Interviewer: What surface does this antibody Fv cover on its target, a DUF2783 domain-containing protein from Pseudomonadota?

Designer: Mainly one helix and its flanking loops, plus part of the next helix. Every structure and binding outcome here is computed, not measured.

Interviewer: The target sequence is: MTDLRRTRNLDDPDIAYEALIAAHDGLSAEESAAFNARLILTLVNHIGDIDVLRQAIAVAALRGDAP

The starting Fv is: VH: QVQLVQSGAEVKKPGSSVKVSCKASGGSASILQISWVRQAPGQGLEWMGWILAPFDSSNYAQKFQGRVIITADESSNTAYMELNSLKSEDTAVYYCAKPPPPEGGNFFNQNHGALGIWGQGTMVTVSS VL: DIVLTQTPLSLPVSLGDQASISCRSSQSVVHSNGKTYLHWYLQKPGQSPKLLIYKVSNRASGVPDRFSGSGSGTDFTLKISRVEAEDLGVYFCSQYIYRFRYTFGAGTKLELK

Co-folded model of the target and the binder:
Amino acid sequence: MTDLRRTRNLDDPDIAYEALIAAHDGLSAEESAAFNARLILTLVNHIGDIDVLRQAIAVAALRGDAP
Amino acid sequence: QVQLVQSGAEVKKPGSSVKVSCKASGGSASILQISWVRQAPGQGLEWMGWILAPFDSSNYAQKFQGRVIITADESSNTAYMELNSLKSEDTAVYYCAKPPPPEGGNFFNQNHGALGIWGQGTMVTVSS
Amino acid sequence: DIVLTQTPLSLPVSLGDQASISCRSSQSVVHSNGKTYLHWYLQKPGQSPKLLIYKVSNRASGVPDRFSGSGSGTDFTLKISRVEAEDLGVYFCSQYIYRFRYTFGAGTKLELK
């Protein structure tokens, strides 16, 4: 069973954060939502693990059964 | 409206540690990003560090590196700042703060790097 | 680190005056994305800081239009067109750039003559 990693896993999280903010620069609320949908699906495909996805969904929903 | 509520005032001895909590509540309040800023009596504002909770990633001002630990518990919507090896110079009001709520967007397209919501502050007095 | 130098450190005024506060950075605060993350805060006595202006010239929600911000590169100004009693306190500029390092100016105390 593959577990979702909740502890720090980025070598330079500041760069990742800035890249995401910059990518949304100038987008409307609707454009930003569409961007995020494409980004999420792209990342989920790269992760390639449904058990990890289900755990990430529980975390994002702030559910008590989140890992 | 989003609010940040901090734990109460503390009196500490030199060499000890303090851990201040900061709970977000109201609306769609999420602690995604929390900064900690302190203010010694009669002095200006001093940024200590921040956490980006989903990355479990904290970043600290160089002055505090090695003495400060910033953490978050997303399930309780609470962030924490722990300062170790306290000195009298650490006597200050400690604030938590987060980006303002988005207007017509989300965290990514409305984040300005500004601190729009501030806790009420926690006085920490370090004296022998 | 970027140093923000505020002038004046104390600004005595009469109510109804126009006030102008300067913030100068030791180097450009223009991010590589073209944005300038220079912000202004007001701290009234006994209160937490409150965001007034973000990204040079944008008023935060609920901030009256008598507050305006301007500037570019390294030189920034906060103006109050007609000072009211509720505007008294300490004004801080701040910057947020590269590697998420916030710095604050030392503050400008706006006080009655």
């Amino acid at each position: 069973m593959t577990d979702l990693r909740r502890t720090r896993n980025l070598d330079d999280p500041d760069i990742a954060y800035e890249a995401l903010i910059a990518a949304h620069d100038g987008l409307s609320a609707e454009e930003s939502a569409a961007f995020n949908a494409r980004l999420i699906l792209t990342l989920v495909n790269h992760i390639g693990d449904i058990d990890v996805l289900r755990q990430a969904i529980a975390v994002a929903a702030l559910r008590g059964d989140a890992p | 409206q989003v609010q940040l509520v901090q734990s109460g005032a503390e009196v500490k001895k030199p060499g000890s540690s303090v851990k201040v909590s900061c709970k977000a509540s109201g609306g769609s309040a999420s602690i995604l990003q929390i900064s900690w800023v302190r203010q010694a009596p009669g002095q200006g504002l001093e940024w200590m560090g921040w956490i980006l909770a989903p990355f479990d990633s904290s970043n600290y001002a160089q002055k505090f590196q090695g003495r400060v630990i910033i953490t978050a518990d997303e399930s309780s919507n609470t962030a924490y700042m722990e300062l170790n090896s306290l000195k009298s110079e650490d006597t200050a009001v400690y604030y938590c703060a987060k980006p303002p709520p988005p207007e017509g967007g989300n965290f990514f397209n409305q984040n300005h790097g500004a601190l729009g919501i501030w806790g009420q502050g926690t006085m920490v007095t370090v004296s022998s | 680190d970027i140093v923000l130098t505020q002038t004046p450190l104390s600004l005595p005024v009469s109510l109804g005056d126009q006030a102008s506060i300067s913030c100068r950075s030791s180097q450009s605060v223009v991010h590589s994305n073209g944005k300038t993350y220079l912000h202004w805060y007001l701290q009234k006595p006994g209160q937490s800081p409150k965001l007034l202006i973000y990204k040079v010239s944008n008023r935060a929600s609920g901030v009256p239009d008598r507050f305006s911000g301007s500037g570019s590169g390294t030189d920034f100004t906060l103006k109050i067109s007609r000072v009211e009693a509720e505007d008294l306190g300490v004004y801080f500029c701040s910057q947020y750039i590269y590697r998420f390092r916030y710095t604050f100016g030392a503050g400008t105390k706006l006080e009655l003559k």

Numbering runs sequentially along each chain. Where do they meet?

Designer: I'll label binder residues heavy or light; unlabelled residues are the target's. Heavy CDR-H2 covers the stretch from Thr7 to Tyr17, and CDR-H3 reaches Leu20, Ile21, His24 and Ser32. The light chain meets Asp14, Tyr17, Glu18 and Asp25. Each trial is compared with the reference, the best design so far.

Interviewer: What happens with heavy L52P + heavy F108L?

Designer: It is predicted to bind much worse. In the reference, heavy Leu52 rests against Tyr17, and heavy Phe108 against Leu20, Ile21 and His24. The variant has no reliable pose, so lost nonpolar packing is only a plausible explanation.

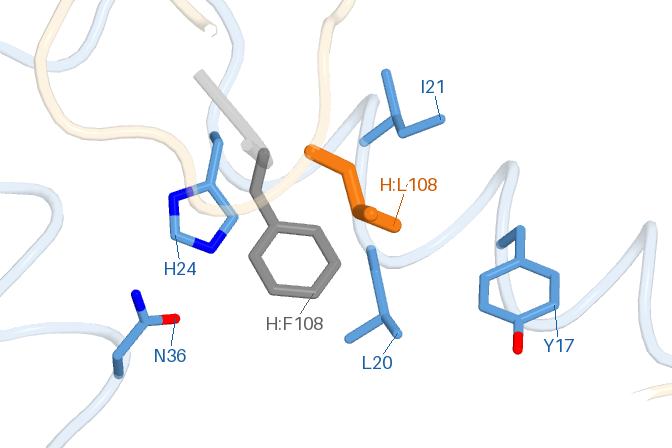
Heavy F108L near target Leu20, Ile21 and His24, with the old side chain gray, the new one orange and target residues blue. Dashes in these pictures mark polar contacts in a single prediction; the text goes by what most predictions agree on, which may be fewer bonds.

Interviewer: And heavy D56E + heavy G104L?

Designer: Predicted binding is much worse, with no dependable pose. Heavy Asp56 ordinarily lies against Thr7 and Arg8, hydrogen-bonding to the Arg8 backbone, while heavy Gly104 in CDR-H3 grazes Ala29. Either larger replacement might fit poorly.

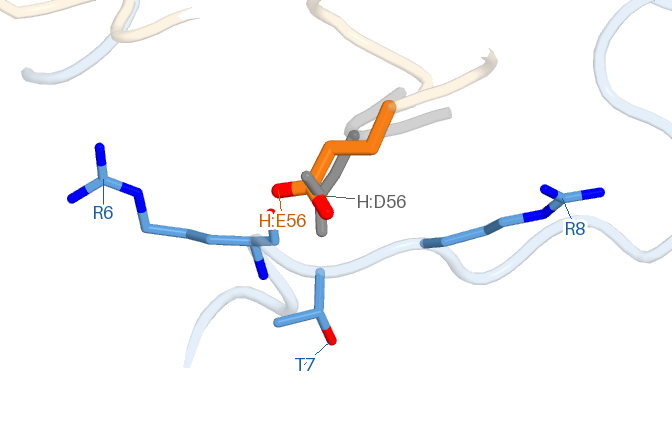
Heavy D56E beside target Arg6, Thr7 and Arg8.

Interviewer: What about heavy F108V?

Designer: This substitution is predicted to bind worse. Valine meets Tyr17 instead of Leu20, Ile21 and His24. Neighboring heavy Phe107 takes over some packing, but a small branched side chain apparently cannot replace the broad ring.

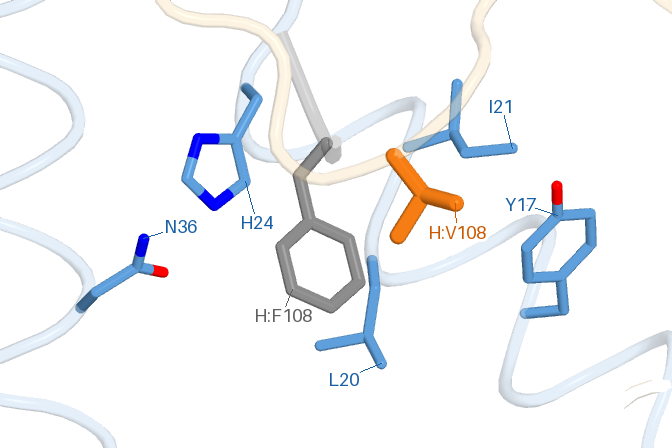
Heavy F108V with target Tyr17, Leu20, Ile21 and His24.

Interviewer: How does heavy Q33Y + heavy G104M fare?

Designer: Worse, by prediction. Heavy Met104 makes a backbone-to-backbone hydrogen bond with Ala29, but in CDR-H1, heavy Tyr33 loses glutamine's hydrogen bond to Tyr17 and finds no stable partner. That loss may outweigh the gain.

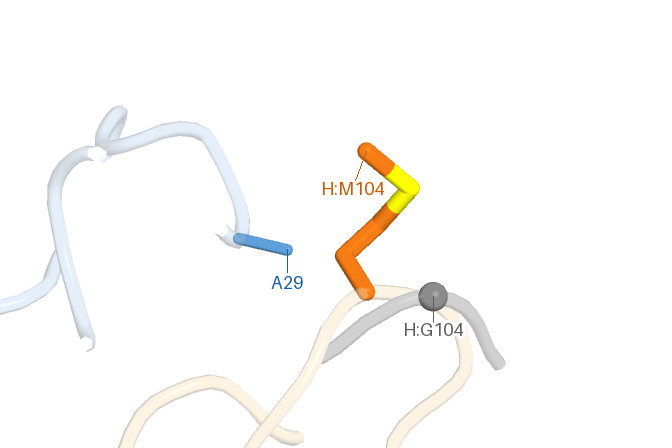
Heavy G104M beside target Ala29.

Interviewer: And heavy L52D + heavy G104K?

Designer: The pair is expected to bind much worse, and its pose is uncertain. Charges replace the leucine against Tyr17 and the glycine near Ala29. Burying aspartate against a ring could be costly, though the substitutions aren't separated.

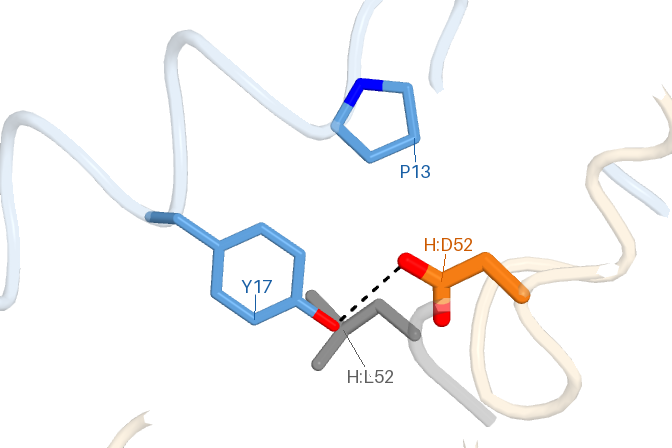
Heavy L52D near target Pro13 and Tyr17.

Interviewer: What does heavy N109R + light Y98G do?

Designer: It is predicted to bind better and becomes the reference. Heavy Asn109 only brushed His24; arginine reaches along Ser28, Ala29 and Ser32 and hydrogen-bonds to the Leu27 and Ser28 backbone. Its length and hydrogen-bond donors seem suited to that loop. In CDR-L3, light Gly98 replaces a tyrosine lacking steady contact, and light Tyr96 gains a hydrogen bond to Glu18. Either substitution could contribute.

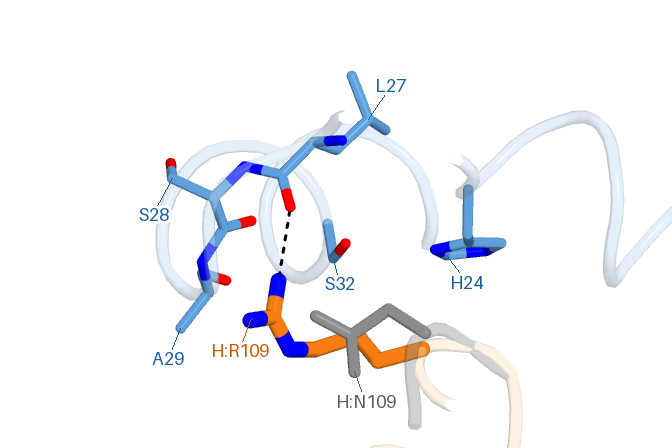
Heavy N109R with target Leu27, Ser28, Ala29 and Ser32.

Interviewer: Then heavy D56E + heavy R109N?

Designer: Binding is predicted to be much worse, without a trustworthy pose. The substitutions alter both backbone-binding residues, at Arg8 and at Leu27 and Ser28. Heavy Glu56 has accompanied an uncertain pose twice, suggesting that length matters there, but never appears alone.

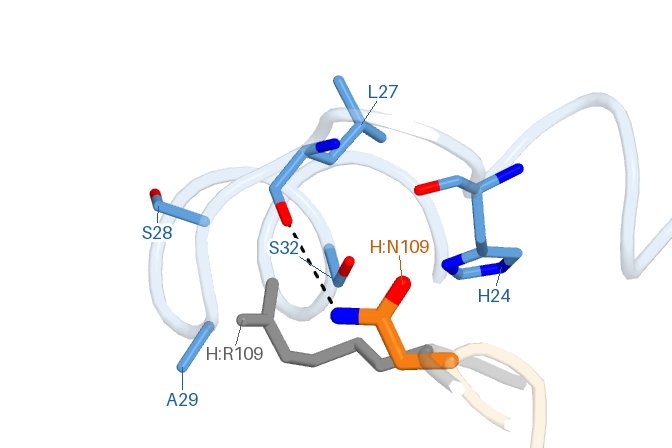
Heavy R109N near target His24, Leu27 and Ser28.

Interviewer: What about heavy G113M?

Designer: The prediction is better binding, so it is carried forward. This CDR-H3 glycine had no stable contact, whereas methionine settles against Tyr17 and Ile21. Its flexible, nonpolar side chain probably fills spare room on the helix, outweighing a few contacts lost elsewhere.

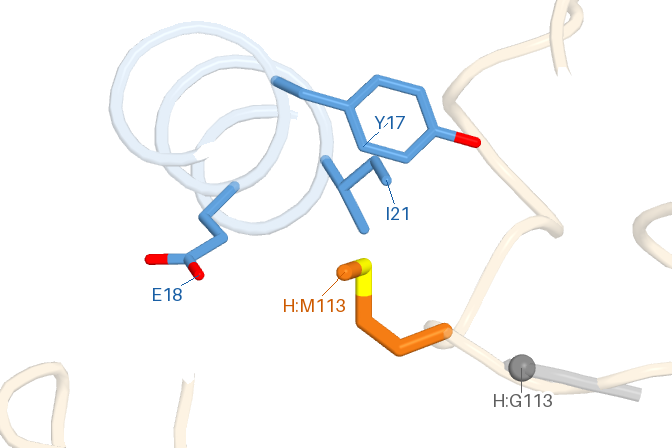
Heavy G113M with target Tyr17, Glu18 and Ile21.

Interviewer: And heavy R109N + heavy N111H?

Designer: That is predicted to bind worse. Heavy Asn109 keeps the Leu27 backbone bond and meets His24, but gives up Ser28, Ala29 and Ser32. Heavy His111 loses asparagine's hydrogen bond to Tyr17 and its packing on Ile21. Both losses may matter.

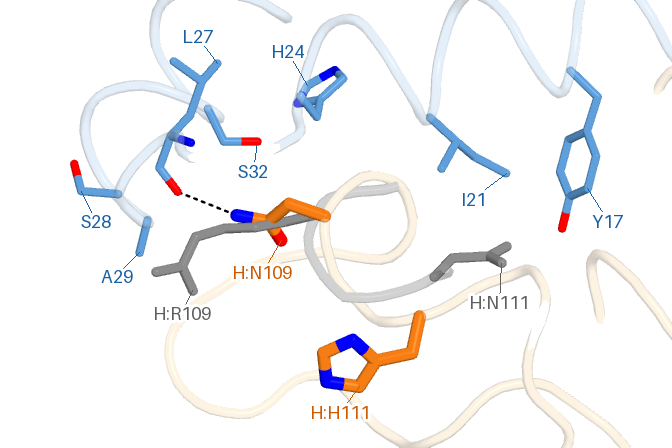
Heavy R109N + heavy N111H with target Tyr17, Ile21, His24 and Leu27.

Interviewer: How about heavy N106S + heavy L115F?

Designer: Predicted to bind better, this becomes the reference. Heavy Asn106 only skimmed the target; serine hydrogen-bonds to His24 and Ser32, perhaps because its short hydroxyl fits between them. Heavy position 115 has no steady contact before or after, though an indirect contribution is possible. Light Arg99 also gains a salt bridge to Asp14.

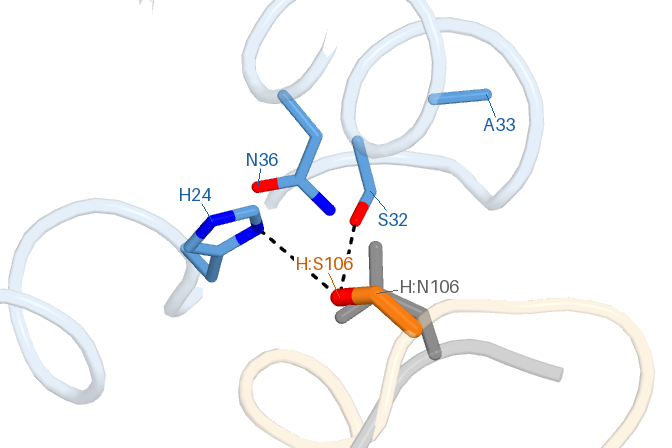
Heavy N106S with target His24, Ser32 and Asn36.

Interviewer: What follows from heavy F55I + heavy N59Q?

Designer: Much worse predicted binding. Heavy Phe55 covers Leu10, Pro13 and Ala16, while isoleucine makes only glancing contacts. Heavy Gln59 packs more closely on Pro13 than asparagine did, but heavy Asp56 and heavy Gln33 lose their hydrogen bonds. The ring may help seat CDR-H2.

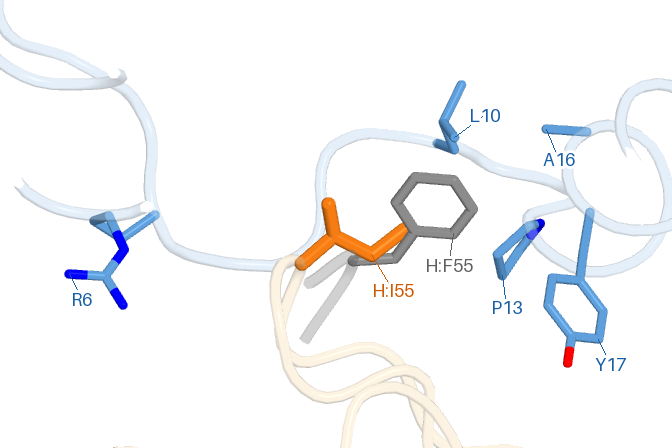
Heavy F55I near target Leu10, Pro13 and Ala16.

Interviewer: And heavy F55T + heavy F108N?

Designer: This trial is expected to bind much worse. Heavy Thr55 bonds backbone-to-backbone with Arg8, and heavy Asn108 bonds to the Leu27 backbone, but both rings' packing is gone. Small polar groups seem poor replacements on these largely nonpolar patches.

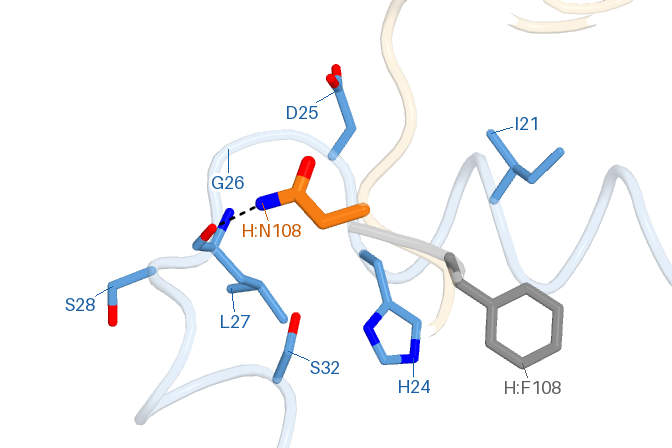
Heavy F108N near target Ile21, His24 and Leu27.

Interviewer: What about heavy S57T + light R99Y?

Designer: It comes out much worse in predicted binding. Heavy Thr57 keeps serine's Pro13 contact and adds Arg8. Light Arg99, however, formed salt bridges with Asp12 and Asp14, which neutral tyrosine hardly reaches. Lost charge pairing is a likely contributor.

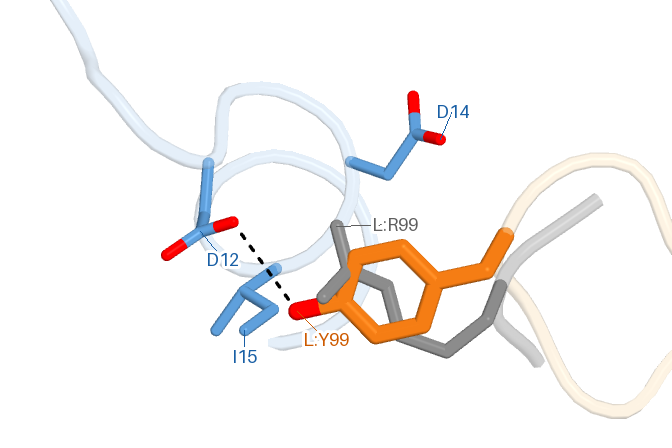
Light R99Y beside target Asp12, Asp14 and Ile15.

Interviewer: And light G98R + light F100E?

Designer: Predicted binding is much worse. Light Gly98 grazed Glu18 and light Phe100 lay against Asp14; neither replacement holds a contact. Glutamate may be repelled by this acidic patch, and two heavy-chain hydrogen bonds to Tyr17 disappear, although another forms.

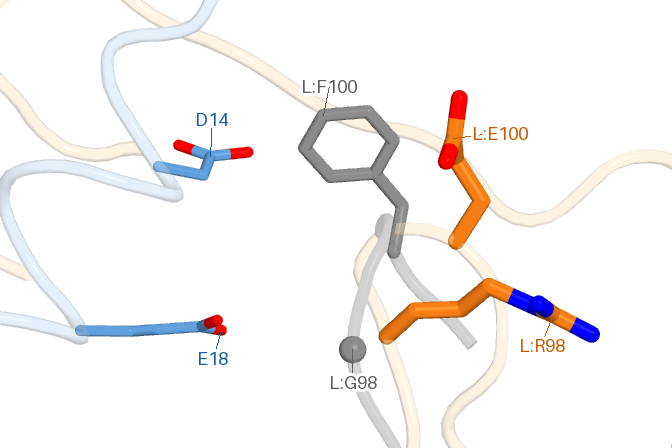
Light G98R + light F100E near target Asp14 and Glu18.

Interviewer: What does light K35N do?

Designer: It is predicted to bind about the same, so the reference stays. This CDR-L1 lysine packs on Ala22 and Asp25 and forms a salt bridge with the latter, while asparagine scarcely touches either. The bridge appears dispensable, perhaps because light Lys55 also pairs with Asp25 in the reference.

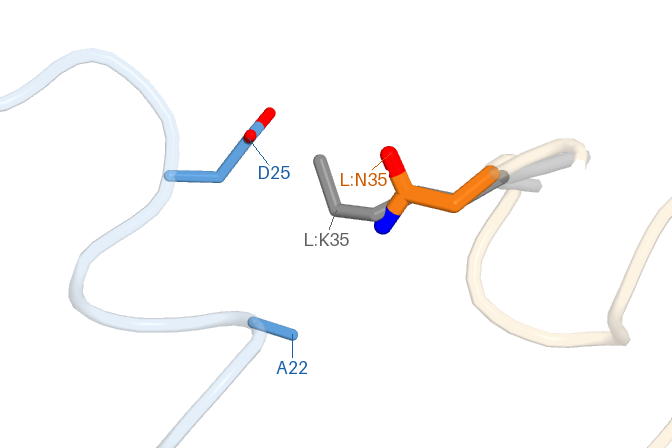
Light K35N beside target Ala22 and Asp25.

Interviewer: How about heavy N111R + light F100I?

Designer: Much worse binding is expected. Light Ile100 still meets Asp14, but heavy Arg111 loses asparagine's contacts with Tyr17 and Ile21. Like histidine earlier, arginine may be too large here, though neither is tested alone.

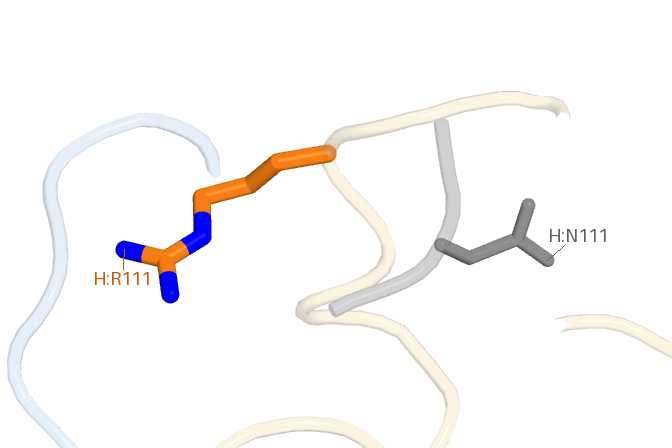
Heavy N111R, with the old binder laid onto the new pose and no target residue close enough to draw.

Interviewer: And heavy F55V + light G98Q?

Designer: The pair is predicted to bind much worse. Heavy Val55 leaves Leu10, Pro13 and Ala16, merely brushing Arg6 through Arg8. Light Gln98 loses glycine's faint Glu18 contact. Each smaller replacement for heavy Phe55 has shed its packing, which suggests the patch needs a ring.

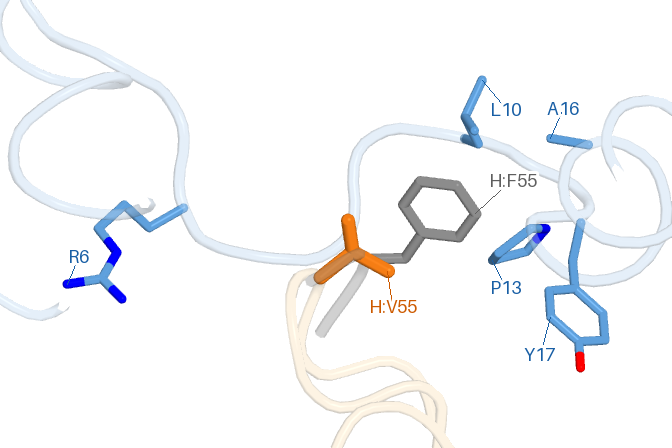
Heavy F55V near target Arg6, Leu10, Pro13 and Ala16.

Interviewer: What about heavy W50I + heavy P99D?

Designer: Its predicted binding is much worse. Heavy Trp50 spans Asp14 and Tyr17, and heavy Pro99 lightly touches Tyr17; neither replacement keeps contact. Heavy Gln110 takes over Tyr17 and Ile21 from heavy Asn111, hinting that CDR-H3 rearranges.

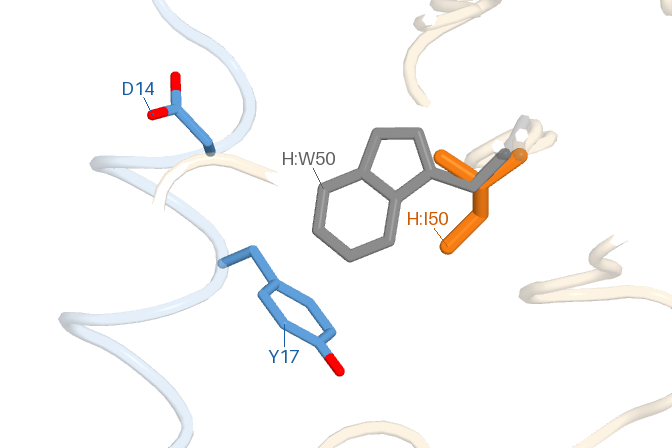
Heavy W50I beside target Asp14 and Tyr17.

Interviewer: Which design is best overall?

Designer: The one carrying heavy N106S + heavy N109R + heavy G113M + heavy L115F + light Y98G. It is predicted to bind much better than the start, with a confidently modelled interface.

Its sequence is: VH: QVQLVQSGAEVKKPGSSVKVSCKASGGSASILQISWVRQAPGQGLEWMGWILAPFDSSNYAQKFQGRVIITADESSNTAYMELNSLKSEDTAVYYCAKPPPPEGGSFFRQNHMAFGIWGQGTMVTVSS VL: DIVLTQTPLSLPVSLGDQASISCRSSQSVVHSNGKTYLHWYLQKPGQSPKLLIYKVSNRASGVPDRFSGSGSGTDFTLKISRVEAEDLGVYFCSQYIGRFRYTFGAGTKLELK

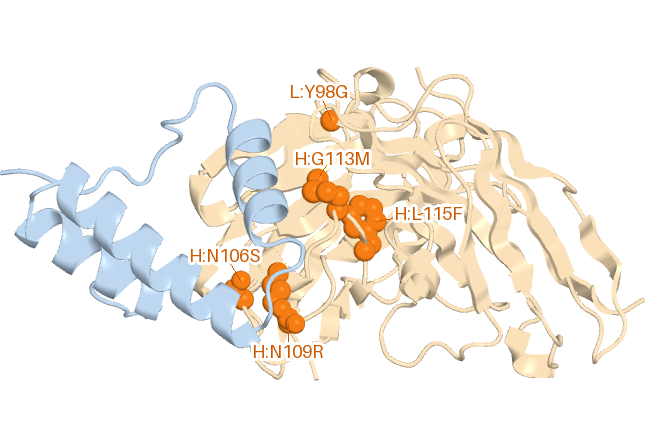
The final complex, with the target pale blue, the binder pale orange and side chains differing from the start as orange spheres.

Interviewer: What does this target want from a binder?

Designer: The predictions favor enclosing Tyr17 with nonpolar heavy Trp50, Leu52 and Met113, plus hydrogen bonds from heavy Gln33 and Asn111. They favor rings at heavy 55, over Leu10, Pro13 and Ala16, and heavy 108, over Leu20, Ile21 and His24.

Around that core, they favor heavy Asp56 and Arg109 bonding to target backbone, small heavy Ser106 bridging His24 and Ser32, and positive light Arg99 facing Asp12 and Asp14. Light Lys35 looks negotiable.

They argue against shrinking the rings, enlarging heavy 56 or 111, or placing acid beside Asp14. Most of that evidence comes from paired substitutions; only the gain from heavy Met113, the value of heavy Phe108 and the tolerance at light 35 are isolated.